The target is a DUF3077 domain-containing protein from Pseudomonas. Its binding site runs along a helical stretch and an adjoining loop, and the binder is a helical miniprotein of 94 residues.

Target sequence: MELRPRRETGLFSLSPGTDAEALMANASEDLLSISVIACDLADDLHGSRRSVALALSRMADGVRLMVEGMLDHIEVRSVKAKP

Starting binder: NSLLEEFKERTVEGLDEVAEDLEEEGNEEGKKKVEKLKDKFEEVAEEVEEDDDEESAIMFLKLSTLISLALALVALTGDDSVFDYVFDFFGIDN

Predicted starting complex, target first:
């Protein structure tokens, strides 16, 4: 059995056998929730506080899209950890 | 990287709206802080676009996370001095 090579970054230096794909998928779900919560918060706010909450929502959604792009990149590289 | 460019554009638009609203409220100091935050965000985002390496991506994610946390706290409290913590963390002089 060969271990799938990992990128040499600190960002994904999890123990071998940890499913980084599953961790990133869960992070993506959390970022979506943050975006939705911030949007709901903005509905209760006015002026600059409202626009701040909307900026937070946009950023969370943007980070979510980047995480999902990384997930796609990992899958396309085609060498899965083989059982 | 079209995802990075889209994220940059959306974030900049959001920060510009914050700066505009702060100006309308007469809060010029808050506006200046948001403009400085935006400038740093754009700088780091451009480094990721140019270098396309994981060290610059980590810096960009750290900055984005701190900006997001600061935005949440400012929305909840109305206190734009929260942005100063981002400046301190990244060594940005006022």
């Amino acid at each position: 059995m060969e271990l799938r090579p990992r990128r040499e970054t600190g960002l994904f230096s999890l123990s071998p056998g940890t499913d980084a794909e599953a961790l990133m998928a869960n992070a993506s779900e959390d970022l979506l929730s943050i975006s939705v919560i911030a949007c709901d918060l903005a509905d209760d706010l006015h002026g600059s506080r409202r626009s701040v909450a909307l900026a937070l929502s946009r950023m969370a959604d943007g980070v979510r899209l980047m995480v999902e792009g990384m997930l796609d990149h990992i899958e396309v590289r085609s060498v899965k950890a083989k059982p | 990287n079209s995802l990075l460019e889209e994220f940059k554009e959306r974030t900049v638009e959001g920060l510009d709206e914050v700066a505009e609203d702060l100006e309308e409220e007469g809060n010029e100091e808050g506006k200046k802080k948001v403009e400085k935050l935006k400038d740093k965000f754009e700088e780091v985002a451009e480094e990721v676009e140019e270098d396309d390496d994981e060290e610059s991506a980590i810096m960009f994610l750290k900055l984005s996370t701190l900006i997001s946390l600061a935005l949440a706290l400012v929305a909840l409290t109305g206190d734009d001095s929260v942005f100063d913590y981002v400046f301190d963390f990244f060594g940005i002089d006022n």

The site has a nonpolar strip formed by target V52, A55, L56, M59, V63 and M66, with S48 and R49 at one end and the charged R58 and D61 alongside. The starting binder meets it with helices 1 and 3 and serves as the first running best. All structures and effects on binding here are computed estimates, presumably reasonable but never measured.

F7L/L76Q versus the running best gives the predicted advantage to the running best. Binder F7, in helix 1, lies across target M59, G62, V63 and M66, while binder L76, in helix 3, rests on target L41 and makes a backbone hydrogen bond to R49. The mutant cannot be placed reliably on the target. Losing either the broad ring or the nonpolar contact with L41 could be responsible, and neither change is kept.

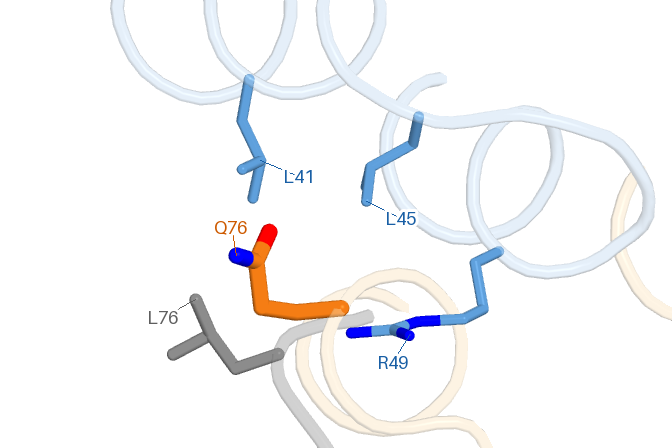
L76Q laid onto the earlier pose near target L41, L45 and R49, with the old side chain gray, the new one orange and target residues blue. The close-ups each come from a single predicted structure, whose polar contacts are dashed; the discussion ignores those that don't recur across predictions.

In the modelled complex, S68I is a strongly affinity-enhancing change. The small, polar serine in binder helix 3 only grazes target L56 and M59, whereas isoleucine settles against both. The likely explanation is that a branched hydrocarbon fills spare room over the nonpolar strip and shields it from water, which a hydroxyl does poorly. This mutant becomes the running best.

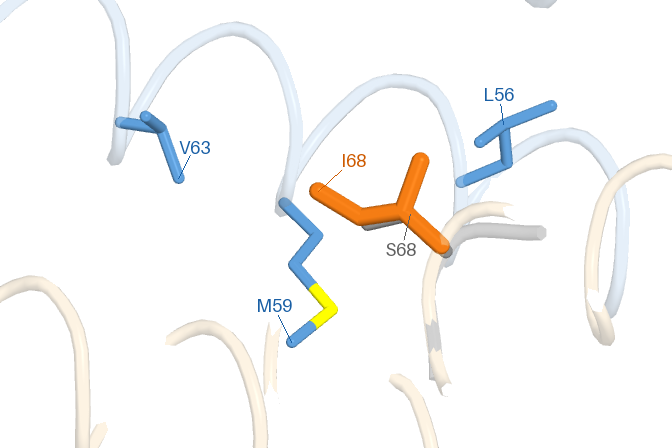
S68I with target L56, M59 and V63.

The T11V/E13Q/E17D mutant is predicted to bind less tightly than the running best. These helix 1 positions keep their roles: binder residue 11 still sits on target M59, residue 13 still skims target R58, and residue 17 still forms a salt bridge with it. The contacts do not explain the loss, and the changes are dropped.

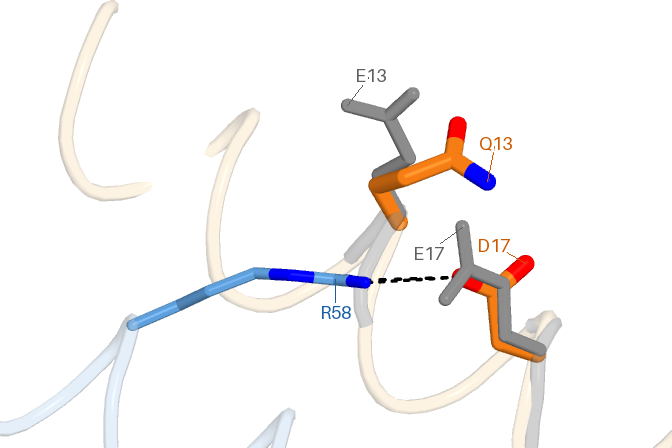
E17D and E13Q beside target R58.

Introduced into the binder, L22H conserves the predicted affinity. Histidine at this helix 1 position leans on target S48 just as leucine does. A small polar partner such as serine plausibly has little preference between them. A tie leaves the running best as it is.

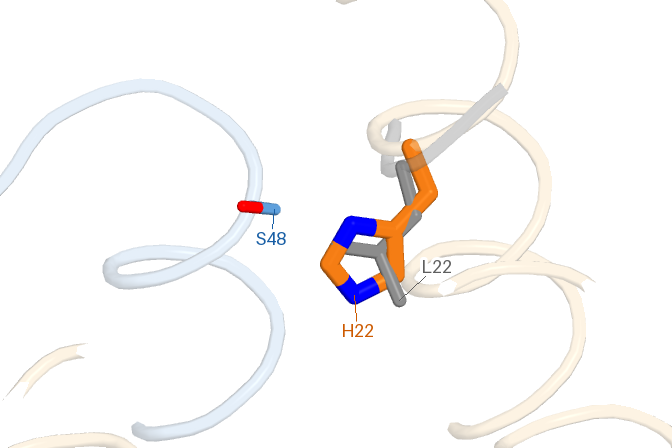
L22H next to target S48.

Comparing E25Y/L76Y with the running best gives the running best a large predicted advantage. Binder E25, in helix 1, hydrogen bonds to both the backbone and side chain of target S48, and binder L76 engages target L41 and R49. With tyrosine at both positions, no dependable binding arrangement emerges. Tyrosine cannot reproduce a carboxylate's hydrogen bonding, and either ring might crowd this end of the site.

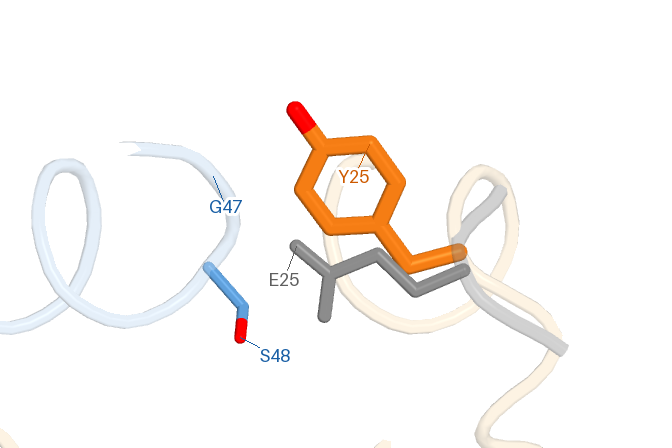
E25Y with target G47 and S48.

V44A is computed to be an affinity-neutral change. This position in binder helix 2 has no consistent contact with the target, whichever side chain it carries. Binder A72 gains a contact with target L56, perhaps through a small shift between the helices, but it brings no evident benefit. Valine stays.

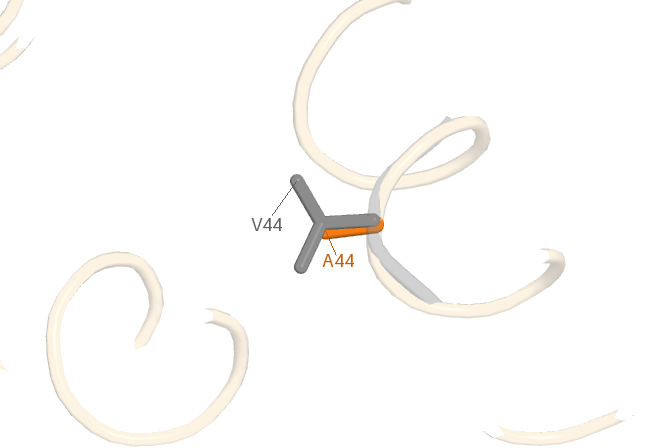
V44A in the binder, with no target residue close enough to draw.

The E17M/V18G/E25D mutant is expected to bind far less tightly than the running best. Before these helix 1 changes, binder E17 pairs with target R58, V18 covers target S51 and V52, and E25 hydrogen bonds to target S48. Afterward, the binder's placement is uncertain. Glycine removes a nonpolar side chain and tends to loosen helices, methionine removes a charge, and aspartate shortens the acid's reach. Any of these could contribute.

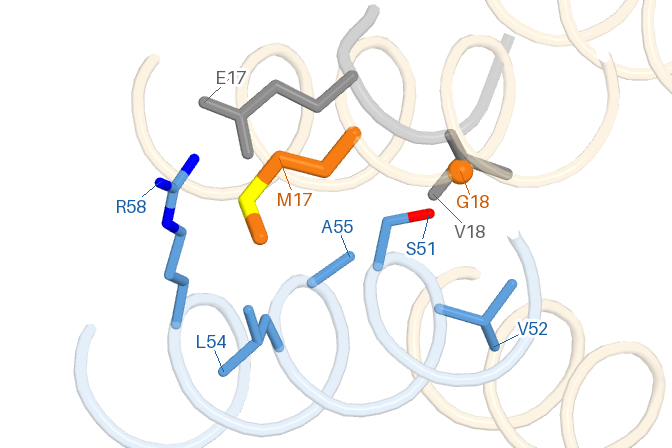
V18G and E17M laid onto the earlier pose near target S51, V52, A55 and R58.

With N1S/G14A, the predicted affinity improves. Binder residue 1 lies in a loop and makes no lasting target contact in either form. In helix 1, G14 merely brushes target A55 and R58, while alanine sits firmly against A55. The added methyl group and alanine's preference for helices make G14A the likelier contributor, although it is not tested alone. Both changes join S68I in the running best.

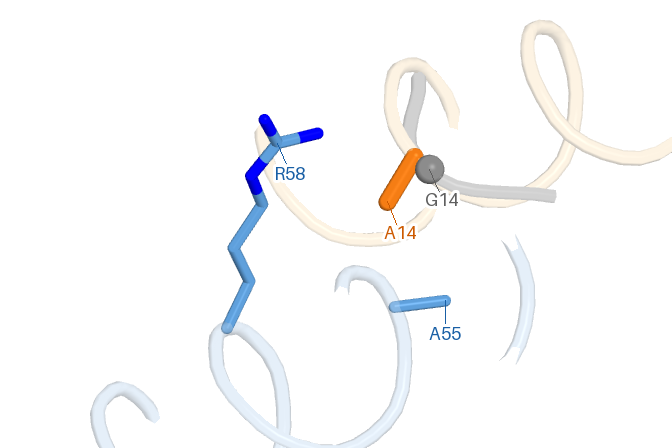
G14A with target A55 and R58.

L3I against the running best is a predicted tie. Near the start of binder helix 1, leucine and isoleucine each contact target M66. They have the same size and similar nonpolar character, and moving the branch point seems to matter little at this edge of the interface. Leucine is retained.

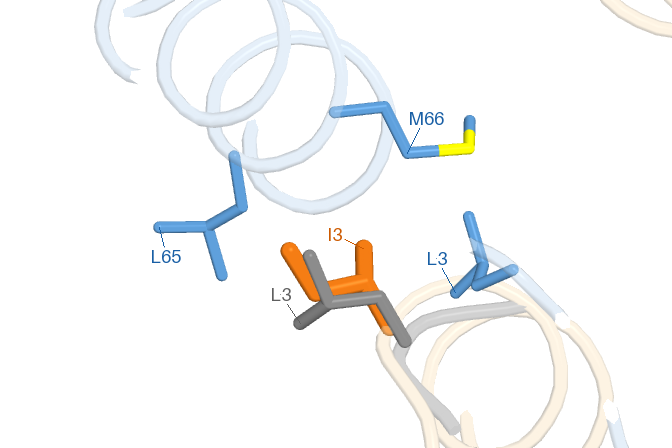
Binder L3I near target L3, L65 and M66, with the old binder laid onto the new pose.

In the modelled complex, A75E is a strongly affinity-reducing change. Binder A75, in helix 3, nestles against target A53 and makes a backbone hydrogen bond to R49. Glutamate keeps that bond, lies against target R49 and V52, and adds a salt bridge to R49. However, binder V74 loses target V52, and binder L76 loses its own backbone bond to R49. At the far end, binder L3 and F60 pick up target L65 and M66, respectively.

The longer, charged side chain probably pushes helix 3 out of its close fit, so the change is discarded. A new salt bridge has to be weighed against what its neighbors lose.

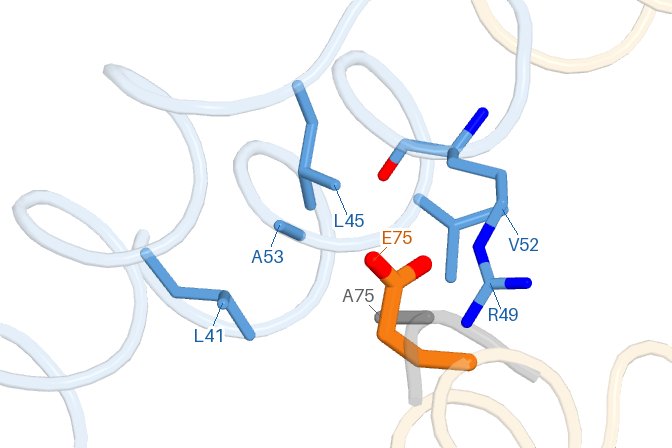
A75E among target R49, V52 and A53.

The L22F mutant is predicted to bind about as tightly as the running best. Phenylalanine meets target S48, as leucine and histidine do, suggesting that this binder position accepts varied side chains without rewarding extra nonpolar bulk. The change is not carried forward.

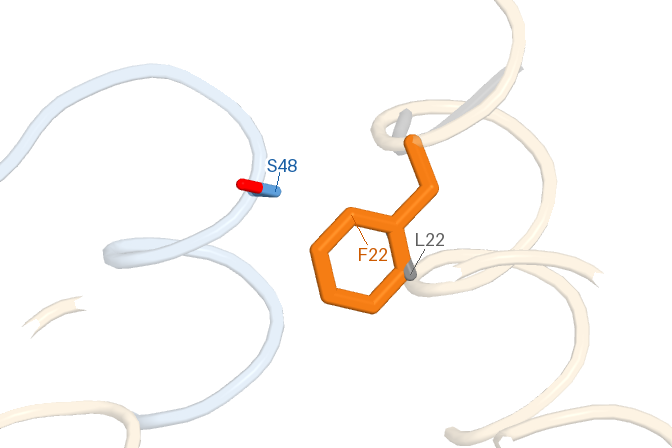
L22F next to target S48.

Introducing R10K/A75G severely compromises the predicted affinity. In binder helix 1, R10 forms a salt bridge with target D61, but lysine finds no steady partner. Glycine at binder position 75 preserves the backbone bond to target R49 and gives up the contact with A53. A new contact between binder F60 and target M66 does not compensate. The missing methyl group and a more flexible helix 3 are plausible causes, though their effect cannot be separated from that of R10K.

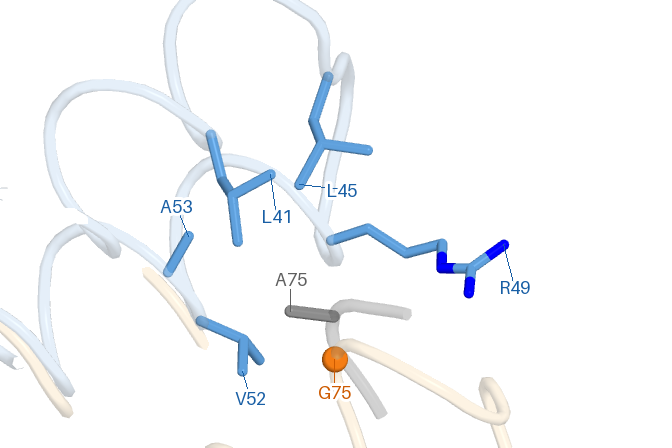
A75G among target R49, V52 and A53.

R10N/L22H/T65L versus the running best gives the predicted advantage to the mutant. Binder residue 10 trades its salt bridge with target D61 for a glancing contact with R58, H22 stays against target S48, and residue 65 in helix 3 has no steady target contact before or after. Binder A14 now also rests against target R58.

L22H alone was neutral earlier, which points tentatively to the other changes. Leucine might stabilize helix 3, or asparagine might let target R58 settle closer, but the contacts do not decide the matter. All three changes enter the running best.

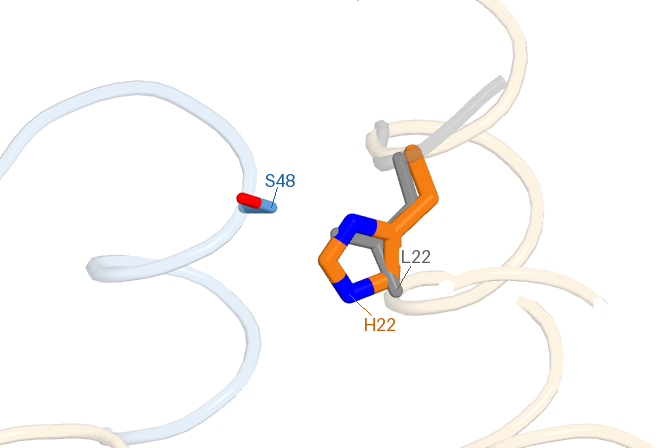
L22H beside target S48, with the old binder laid onto the new pose.

L71Q/A75K is computed to be sharply affinity-reducing. Binder L71, in helix 3, sits among target V52, A55 and L56, and A75 fits closely against target A53. The mutant has no trustworthy bound position. Glutamine would put a polar amide on a nonpolar patch, while lysine would bring bulk and positive charge near target R49. Either could spoil the fit.

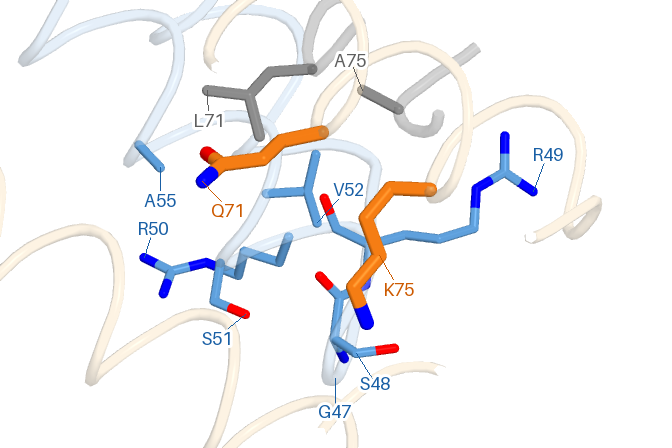
A75K and L71Q laid onto the earlier pose near target R49, V52 and A55.

The L3I/L4F mutant is expected to hold the target about as tightly as the running best. Binder L3 now contacts target L65, and isoleucine extends that contact to M66. Binder L4 has no regular target partner, and phenylalanine only just reaches M66. Extra nonpolar contact at this tip of helix 1 appears to add little, and neither change is adopted.

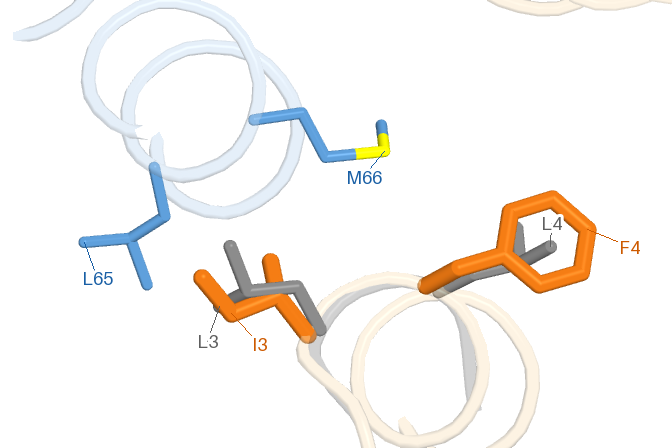
L3I and L4F with target L65 and M66.

With F7A/A14K/E17A, the predicted affinity falls steeply. Shrinking binder F7 to alanine leaves it on target G62 but removes its contacts with M59, V63 and M66. Binder K14 still meets target A55 and R58, while A17 loses the salt bridge to R58 and only skims S51. Binder L4 and F60 gain contact with target M66, and binder N10 with target R58, without making up the loss. Removing the ring from the nonpolar strip is a likely cause, though the other changes may share the blame.

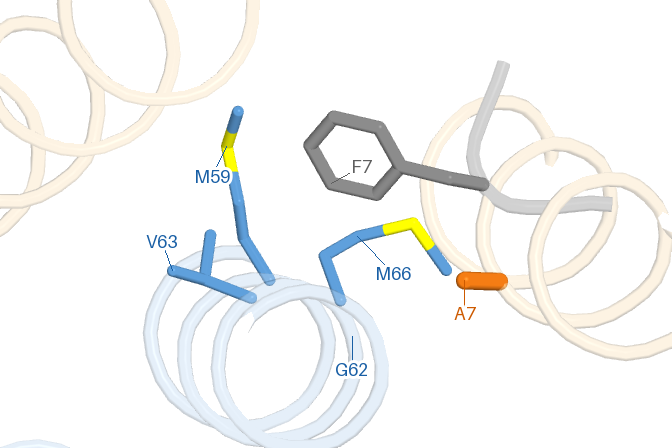
F7A with target M59, G62, V63 and M66.

Between T11S/E17N and the running best, predicted binding is a tie. Serine preserves binder residue 11's contact with target M59. Asparagine at binder position 17 gives up the salt bridge, keeping only faint contact with target S51 and R58. That bridge therefore seems dispensable here, which cautions against blaming it for the losses in earlier mutants that changed E17. The running best is unchanged.

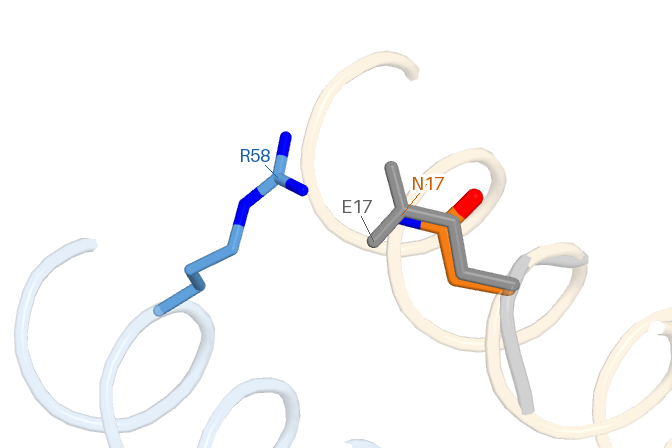
E17N beside target R58.

In the modelled complex, F41L/S64A/L66A is affinity-neutral. Binder F41, in helix 2, presses on target M59, which leucine hardly reaches. In helix 3, residue 64 goes from grazing target M59 to grazing both M59 and V63, and residue 66 has no consistent target contact either way. Binder F60 gains target M66. These shifts may be minor or may offset one another, and none of the changes is kept.

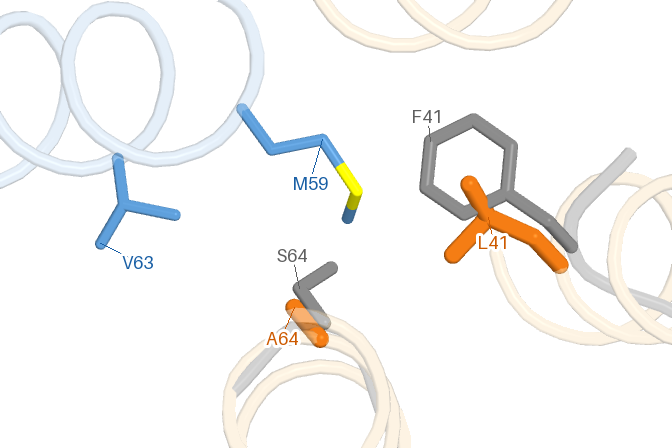
S64A and F41L with target M59 and V63.

The best design overall carries N1S/R10N/G14A/L22H/T65L/S68I. It is predicted to bind far better than the starting binder, and its interface is modelled with confidence.

Final binder: SSLLEEFKENTVEALDEVAEDHEEEGNEEGKKKVEKLKDKFEEVAEEVEEDDDEESAIMFLKLSLLIILALALVALTGDDSVFDYVFDFFGIDN

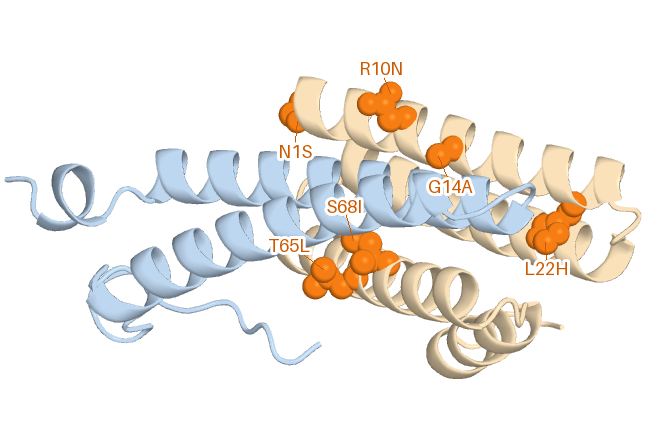
The whole final complex, with the target pale blue, the binder pale orange and the side chains that differ from the start as orange spheres.

For this target, the predictions favor a binder that covers the strip from V52 to M66 with closely fitted nonpolar side chains. The clearest evidence is for isoleucine at binder position 68, over target L56 and M59. Mutants with several changes also support an aromatic ring at binder position 7, alanine at 14, and aliphatic side chains at 18 and 71. Near target S48 and R49, the favored arrangement keeps binder E25 for its hydrogen bonds, a small alanine at 75 and leucine at 76, with the backbone of helix 3 close enough to bond to R49.

The predictions allow more freedom at binder positions 3, 4 and 22, and the salt bridges from positions 10 and 17 can be given up in at least some combinations. They disfavor glutamate at 75, even though it forms a salt bridge. With less certainty about the individual changes, they also argue against lysine at 75, glycine at 18 or 75, a smaller side chain at 7, a polar one at 71, and replacing E25 or L76.